# Mutating a minibinder against a barstar family protein

The target is a barstar family protein from an unclassified Sphingobacterium.

Target sequence: MKKEIIIDGFAIHNKKSLFEEINRAFMSEEDWEIGESLDAINDILYGGVGTIKGNEPIRLVWKNFEANSELFGLEFTANYYKEKLMHPEVFDTENIQTLLDQLANGKGQTYMDIISEIIAEHPNIELVKA

Starting binder: MLEEDDKLIFKLIAKNKDVYREFFLIETEDGKLKLKGYIYKNGKKFPLIIRHEFSKNIELELLKEVIKEYLKKSYPIEFE

In silico complex, binder last:
Amino acid sequence: MKKEIIIDGFAIHNKKSLFEEINRAFMSEEDWEIGESLDAINDILYGGVGTIKGNEPIRLVWKNFEANSELFGLEFTANYYKEKLMHPEVFDTENIQTLLDQLANGKGQTYMDIISEIIAEHPNIELVKA
Amino acid sequence: MLEEDDKLIFKLIAKNKDVYREFFLIETEDGKLKLKGYIYKNGKKFPLIIRHEFSKNIELELLKEVIKEYLKKSYPIEFE
Repeated sequence: MKKEIIIDGFAIHNKKSLFEEINRAFMSEEDWEIGESLDAINDILYGGVGTIKGNEPIRLVWKNFEANSELFGLEFTANYYKEKLMHPEVFDTENIQTLLDQLANGKGQTYMDIISEIIAEHPNIELVKA
Repeated sequence: MLEEDDKLIFKLIAKNKDVYREFFLIETEDGKLKLKGYIYKNGKKFPLIIRHEFSKNIELELLKEVIKEYLKKSYPIEFE
């Protein structure tokens, strides 16, 4: 039987609670937590930190996935990019502006689409949208 | 992860507990500043993926400190 990891999407209401649930689900064996960063999710999924070890087969059950996808949809994602555009001393904003323009035209990836793509890049992980 | 045409600008080394990270700020062929790297734990090496391109509008020494502060938001790390 595959190792099963459950993300309880009914506990997720915003970006903070999303990463609290990710930390609970993946980082409970560690005495530290990842920050609210998509980049840090990838570290977990490669098996570098947290409960996933290397390329072991994983069944990742994401409860309430559709509602979470709506929560982290177009409006959330646009606001996410707008906040980064406020920091041109940190980011090259040309690419971020392009992504924001794509969202305004009904194109591009939402925040949840990006998370799904990150998960899909790990063939050992089966995402179950519940 | 590092590509043949990548121009290394600087390297950062960071640690959190038994996790060791290397970060390489590189300039790609098309002039973009990207951060690439590796995470090391228990004798194993994994790629770091950073999805942002960094500003070319500030001095390099200031950019180094800005990048350190950005990375601390993702990880509870200390730089060497």

All structures and outcomes here are computed predictions, with no binding measurements behind them.

## 1. Ser55 to Leu

Binder loop residue Ser55 hydrogen-bonds to the target backbone at Pro88 and Val90 and rests against Glu89. Changing it to Leu is predicted to destabilize the complex greatly. Leu55 only grazes target Asp92, and although binder Lys56 picks up the Pro88 bond, the backbone pairing with Val90 is gone. A small polar residue probably lets these loops lie together.

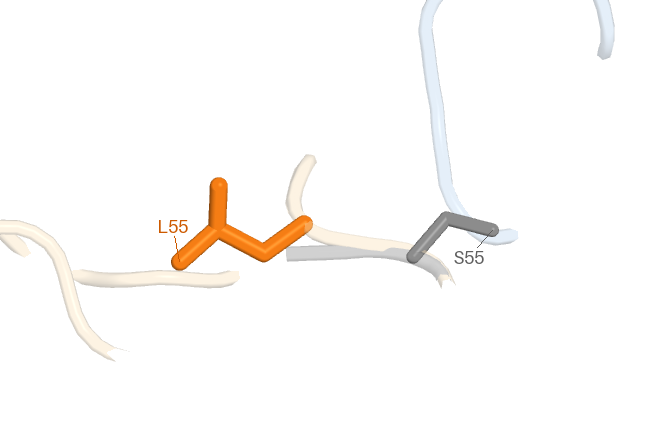
Ser55 to Leu, with the old binder overlaid on the new pose, the old side chain gray and the new orange; target residues, blue elsewhere, are too distant to draw. Only one of the repeated predictions is pictured each time, with dashes for its possible hydrogen bonds; only those that persist from model to model count as bonds in the text.

## 2. Arg51 to Ala and Lys73 to Asp

Binder loop residue Arg51 forms a salt bridge with target Glu121, touches Ile118 and bonds through its backbone to Asp39. Lys73, on the binder helix, skims target Gly35 and Glu36. The variant scores far below the start, and its pose is too uncertain to read. Removing positive charge and adding negative charge near an acidic surface may be responsible.

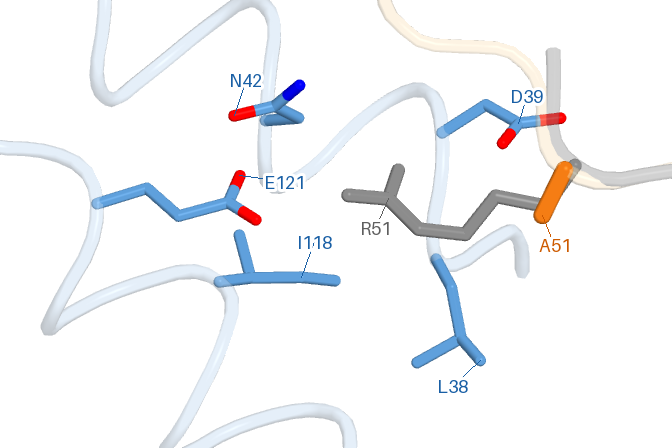
Arg51 to Ala, with target Leu38, Asp39, Asn42, Ile118 and Glu121.

## 3. Ser74 to Pro

At the end of the binder helix, Ser74 pairs its backbone with target Gly35 and hydrogen-bonds to Ser37. With Pro here, predicted affinity falls steeply. Pro74 touches target Trp32 but keeps neither bond, and binder Tyr70 loses its bond to target Asp39. Proline's lack of a hydroxyl and a backbone NH is a likely cause.

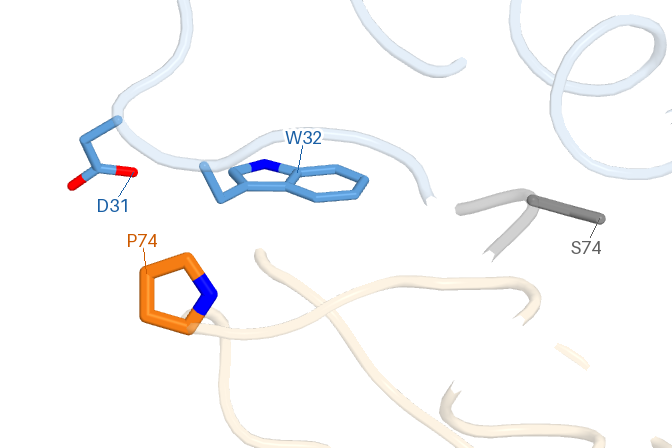
Ser74 to Pro, with the old binder overlaid on the new pose, beside target Asp31 and Trp32.

## 4. Ile39 to Gln

Ile39, on the binder's third strand, just reaches target Asp43 and Val49. The Gln variant comes out far behind the start in the prediction. Gln39 makes only glancing contact with target Asp43, Gly48 and Val49, while binder Asn16 leaves target Trp32. The amide may give up water without finding a hydrogen-bond partner.

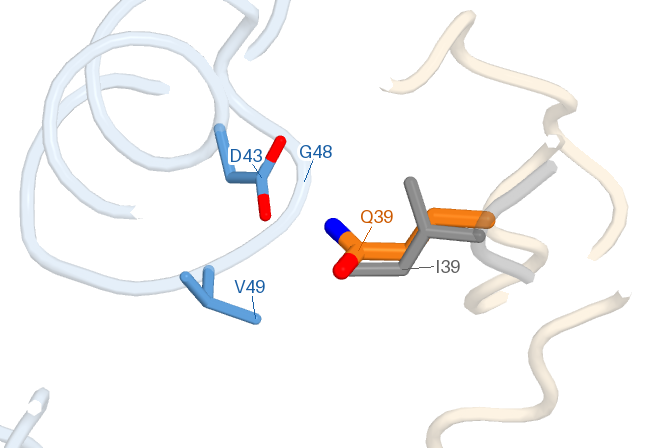
Ile39 to Gln, with target Asp43, Gly48 and Val49.

## 5. Lys41 to Tyr and Ser55 to Met

Lys41, on the binder's third strand, forms a salt bridge with target Glu30, while binder Ser55 holds the target loop from Pro88 to Val90. Together the mutations are predicted to impair binding severely. No reliable pose emerges. Tyr cannot supply the charge, and Met may crowd the loop as Leu perhaps does, but their effects cannot be separated.

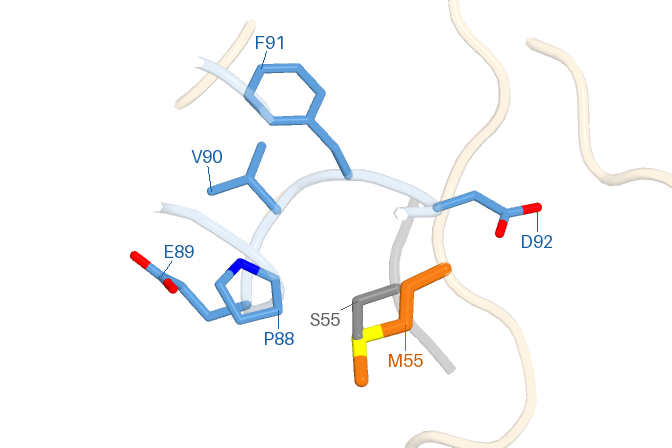
Ser55 to Met, with target Pro88 through Asp92.

## 6. Phe46 to Leu and Ser74 to Asn

Phe46, on the binder's fourth strand, lies over target Tyr46, Gly47 and Gly48, and binder Ser74 bonds to target Gly35 and Ser37. This variant scores far below the start. Its placement on the target is uncertain, so lost aromatic surface and a poor fit for the larger Asn both remain possible explanations.

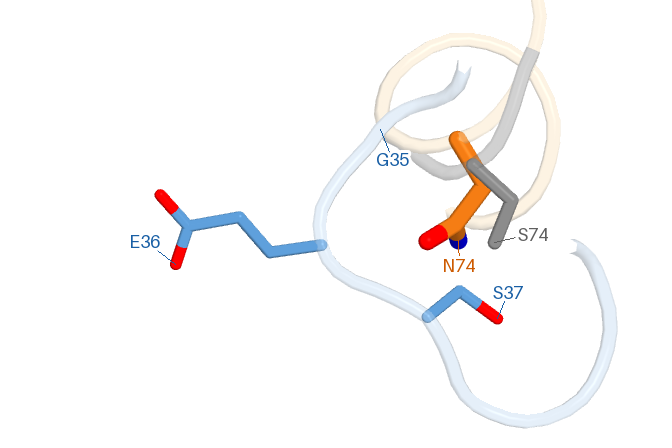
Ser74 to Asn, with target Gly35, Glu36 and Ser37.

## 7. Ile39 to Leu

Binder Ile39, in marginal contact with target Asp43 and Val49, becomes its isomer Leu. Predicted affinity rises, making this the best design so far, and Leu39 is carried forward. It settles against target Asp43 and Gly48. Branching farther from the backbone probably places its nonpolar bulk closer to the target.

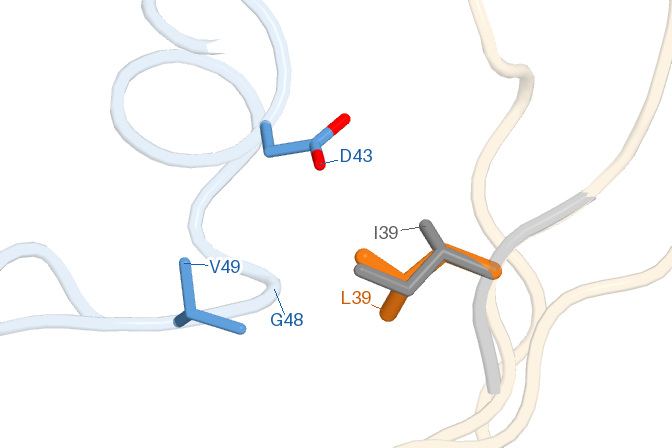
Ile39 to Leu, with target Asp43, Gly48 and Val49.

## 8. Ile49 to Ser and Phe54 to Leu

Ile49, on the binder's fourth strand, contacts target Asn42 and Tyr46, and binder loop residue Phe54 leans on target Val90. The variant comes out far behind the Leu39 design in the prediction. Ser49 hydrogen-bonds to Asn42 but leaves Tyr46, and Leu54 only brushes the target loop. Binder His52 and Tyr70 also lose hydrogen bonds. The new polar contact apparently cannot offset the looser hydrophobic fit.

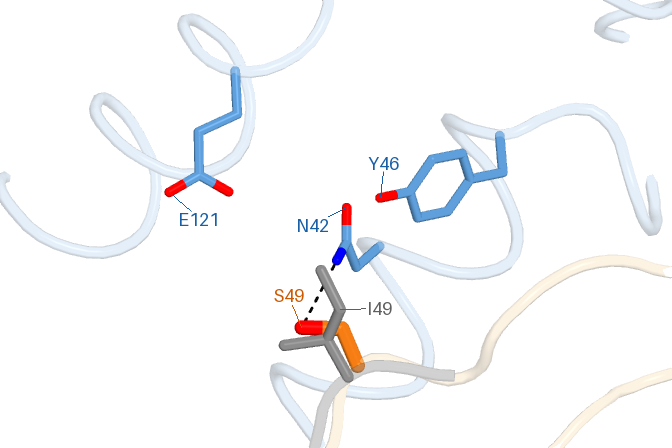
Ile49 to Ser, with target Asn42, Tyr46 and Glu121.

## 9. Arg51 to Ile and Glu53 to Phe

Binder Arg51 engages target Asp39, Ile118 and Glu121. In the same binder loop, Glu53 pairs its backbone with target Asp92 despite their like charges. The mutations are predicted to destabilize the complex greatly. Phe53 keeps that pairing and contacts target Asp92 and Asn95, while Ile51 touches only target Leu38. Losing the arginine's interactions may outweigh any relief of repulsion.

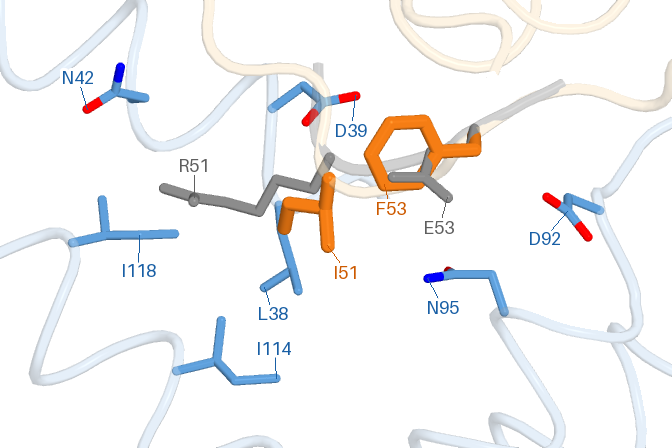
Arg51 to Ile and Glu53 to Phe, with target residues including Leu38, Asp39, Asp92 and Asn95.

## 10. Arg51 to Asn and His52 to Ile

Binder Arg51 pairs with target Glu121, and its loop neighbour His52 hydrogen-bonds to target Lys84 and touches Phe91. Predicted affinity falls sharply when both change. Ile52 retains only Phe91, Asn51 hardly reaches target Asp39, and binder Tyr70 loses its Asp39 bond. The thinner polar network is a likely cause, though neither mutation is isolated.

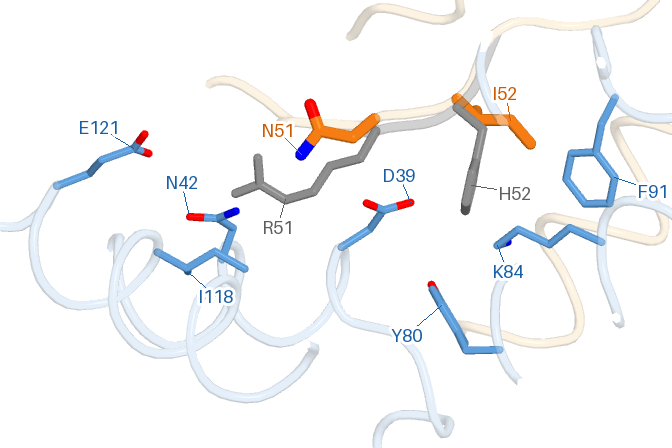
Arg51 to Asn and His52 to Ile, with target residues including Asp39, Lys84, Phe91 and Glu121.

## 11. Tyr75 to Phe

Tyr75, just past the binder helix, sits against target Ala40 and Asp43 and hydrogen-bonds to the latter. The Phe variant scores below the best design so far. The ring now contacts target Asp39 and Ala40, and binder Asn16 parts from target Trp32. The missing hydroxyl bond plausibly accounts for the cost in this setting.

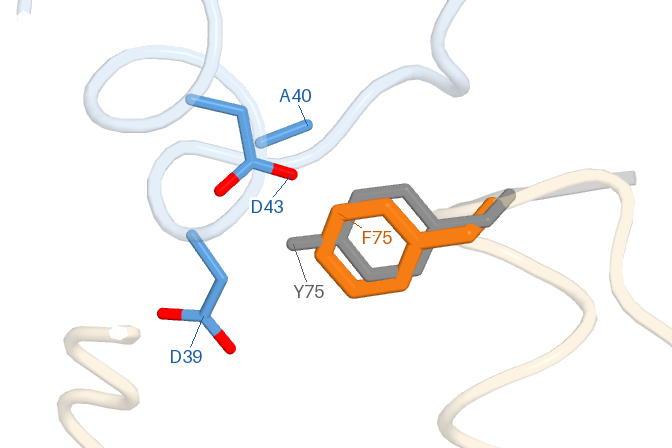
Tyr75 to Phe, with target Asp39, Ala40 and Asp43.

## 12. Ile58 to Gly

Binder loop residue Ile58 rests against target Glu89. Replacing it with Gly is predicted to impair binding. Gly58 has no lasting target contact, and binder His52 loses its bond to target Lys84. Besides removing contact surface, glycine may make the loop too flexible.

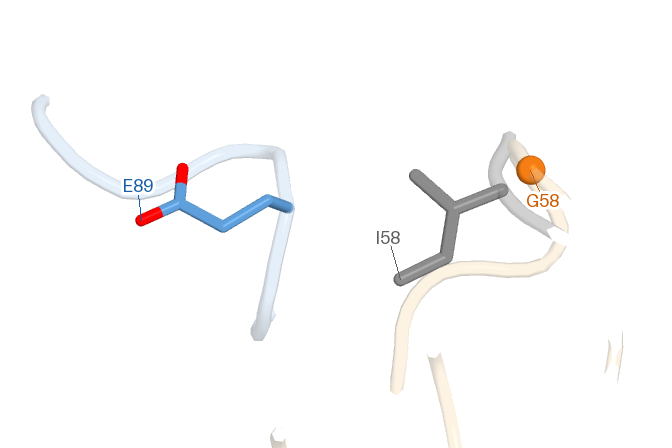
Ile58 to Gly, with target Glu89.

## 13. Lys41 to Arg

Binder Lys41, the salt-bridge partner of target Glu30, becomes Arg. The mutation is predicted to stabilize the complex, and Arg41 joins Leu39 in the best design so far. The same salt bridge remains, so the contacts alone do not explain the gain. The longer side chain and broad guanidinium group may meet the carboxylate more easily.

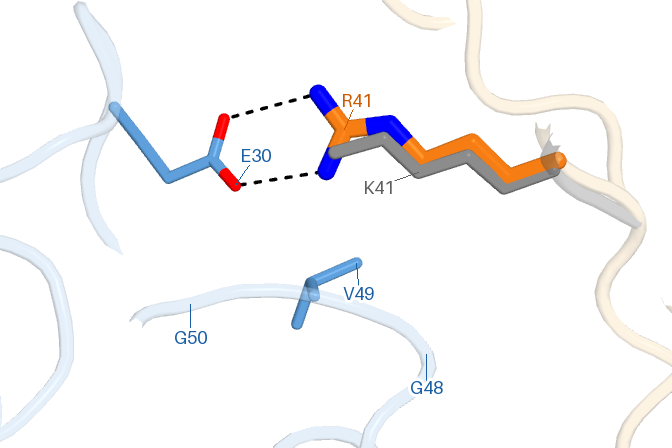
Lys41 to Arg, with target Glu30, Gly48, Val49 and Gly50.

## 14. Leu48 to Ser

Leu48, on the binder's fourth strand, lightly touches target Asp43. With Ser, predicted affinity is about unchanged, and Leu48 stays. Ser48 hydrogen-bonds to Asp43, and binder Lys17 and Leu39 gain contacts. An added hydrogen bond may bring little when it merely replaces bonds to water.

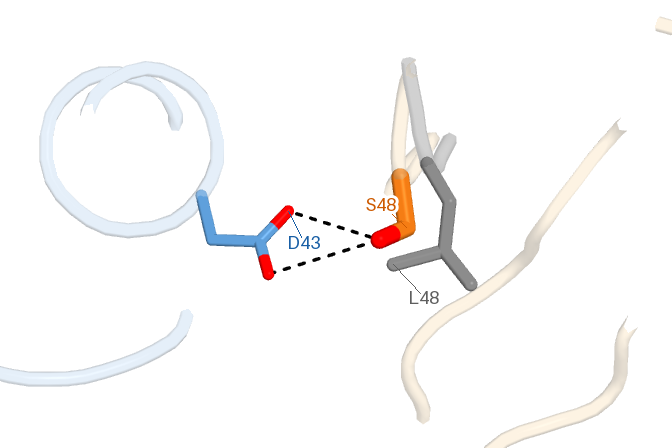
Leu48 to Ser, with target Asp43.

## 15. Arg51 to Trp and Tyr75 to Arg

Binder Arg51 reaches target Asp39, Ile118 and Glu121, while binder Tyr75 covers target Ala40 and Asp43. The variant scores far below the best design so far. Trp51 hydrogen-bonds to Asp39, but Arg75 finds no steady partner. The binder shifts, and its Asn16, Lys17 and Val19 lose interactions with target Trp32, Asp31 and Val49. The original pair probably helps set the binder's orientation.

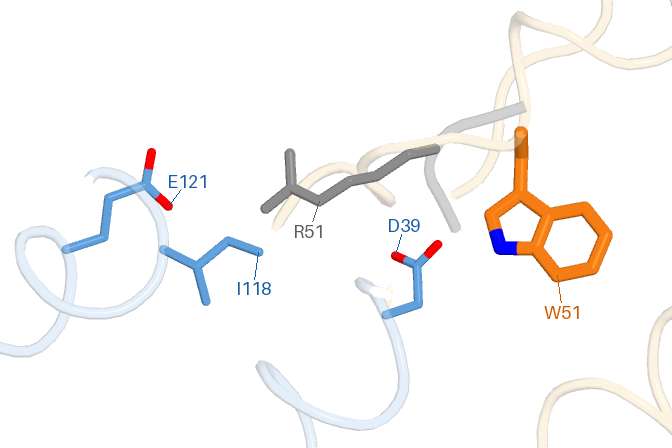
Arg51 to Trp, with target Asp39, Ile118 and Glu121.

## 16. Lys73 to Gln

Binder Lys73 lies at the fringe of target Gly35 and Glu36. The Gln variant comes out about level in the prediction and is not kept. Gln73 touches the same residues just as faintly. This positive charge seems dispensable, suggesting that variant 2 suffers from losing Arg51, introducing Asp73, or both.

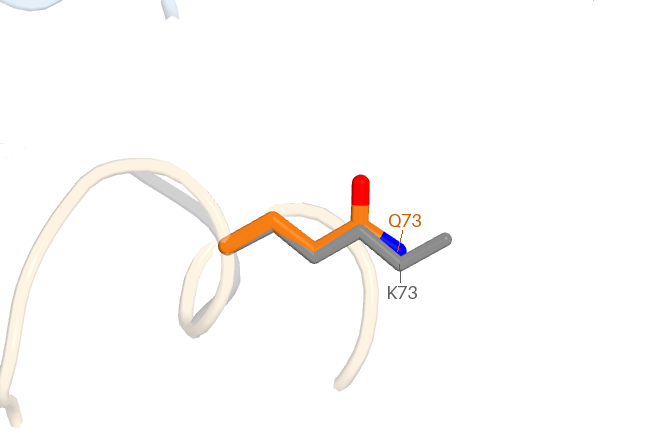
Lys73 to Gln, with no target residue near enough to draw.

## 17. His52 to Thr and Tyr75 to Phe

In the best design so far, binder His52 touches target Lys84 and Phe91 without a hydrogen bond. Binder Tyr75 contacts target Ala40 and bonds to Asp43. The mutations are predicted to improve binding, and both are carried forward.

Thr52 hydrogen-bonds to target Asp39 through both backbone and side chain while keeping Phe91, and Phe75 lies against Ala40 and Asp43. Binder Ile49 gains a backbone bond to target Asn42. Since Phe75 alone scores lower in variant 11, Thr52 is the likelier source of the gain, but it is never tested alone and the background now includes Arg41.

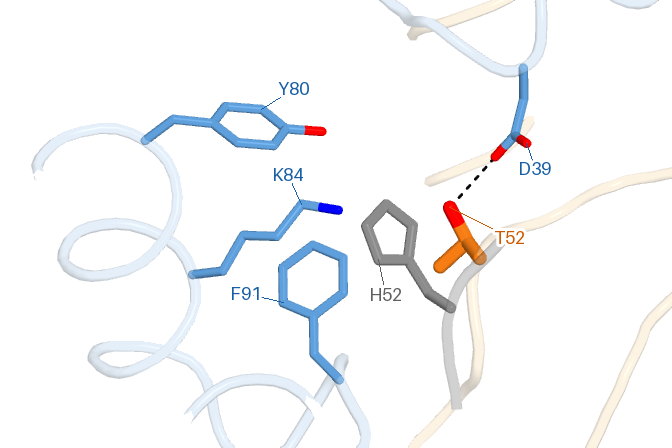
His52 to Thr, with target Asp39, Tyr80, Lys84 and Phe91.

## 18. Phe75 to Ala

Binder Phe75, which covers target Ala40 and Asp43, becomes Ala. Predicted affinity falls a long way. Ala75 merely grazes target Trp32, binder Asn16 and Lys17 lose contact with that tryptophan, and binder Ile49 loses its backbone bond to target Asn42. The aromatic ring appears to matter more here than the hydroxyl.

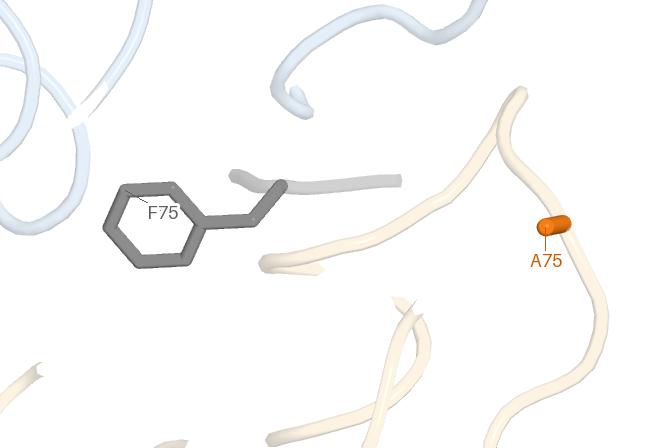
Phe75 to Ala, with the old binder overlaid on the new pose and no target residue near enough to draw.

## 19. Leu39 to Ile

Binder Leu39, now against target Gly48 and Val49, reverts to Ile. The variant comes out behind in the prediction, so Leu stays. Ile39 only skims target Asp43. This agrees with variant 7 and suggests that side-chain shape matters here even at equal size.

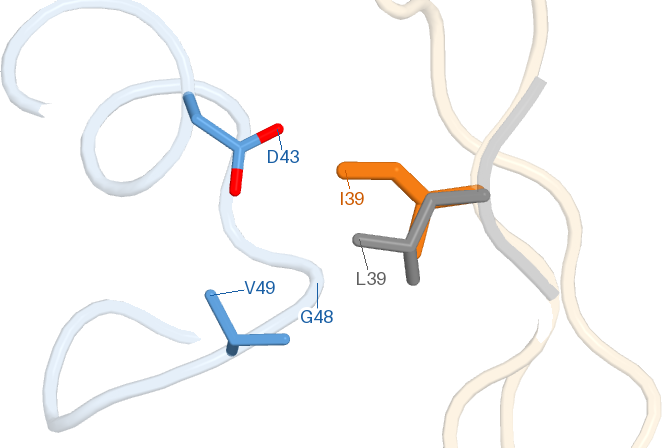
Leu39 to Ile, with target Asp43, Gly48 and Val49.

## The final design and what the target wants

The best design overall is variant 17, carrying Ile39 to Leu, Lys41 to Arg, His52 to Thr and Tyr75 to Phe. It scores far above the start, with a confidently predicted interface.

Final binder: MLEEDDKLIFKLIAKNKDVYREFFLIETEDGKLKLKGYLYRNGKKFPLIIRTEFSKNIELELLKEVIKEYLKKSFPIEFE

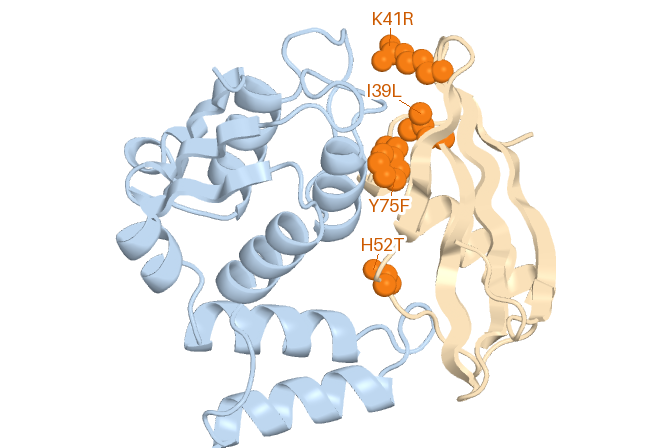
The final complex, with the target pale blue, the binder pale orange and side chains that differ from the start as orange spheres.

The predictions favor positive side chains placed directly opposite the target's carboxylates. Binder Arg41 meets target Glu30, and binder Arg51 meets target Glu117 and Glu121. Every variant replacing Arg51 scores far lower, though each carries a second mutation. Binder Arg21 and Lys32 pair with target Asp43 and Asp92 but are untested.

Small hydroxyl residues are favored where the chains approach closely: binder Ser55 at target Pro88 to Val90, binder Ser74 at target Gly35 and Ser37, and, in combination with Phe75, binder Thr52 at target Asp39. Nonpolar contact completes the fit, with an aromatic ring at binder position 75 over target Ala40 and Asp43, binder Leu39 beside target Gly48 and Val49, and binder Ile58 against target Glu89.

On the binder, the predictions argue against bulky hydrophobic residues at 55, Pro at 74, Gln or Ile at 39, Gly at 58 and loss of the ring at 75. Changing Ile49 and Phe54 together to smaller residues is also disfavored, while Ser at 48 and Gln at 73 offer no predicted advantage.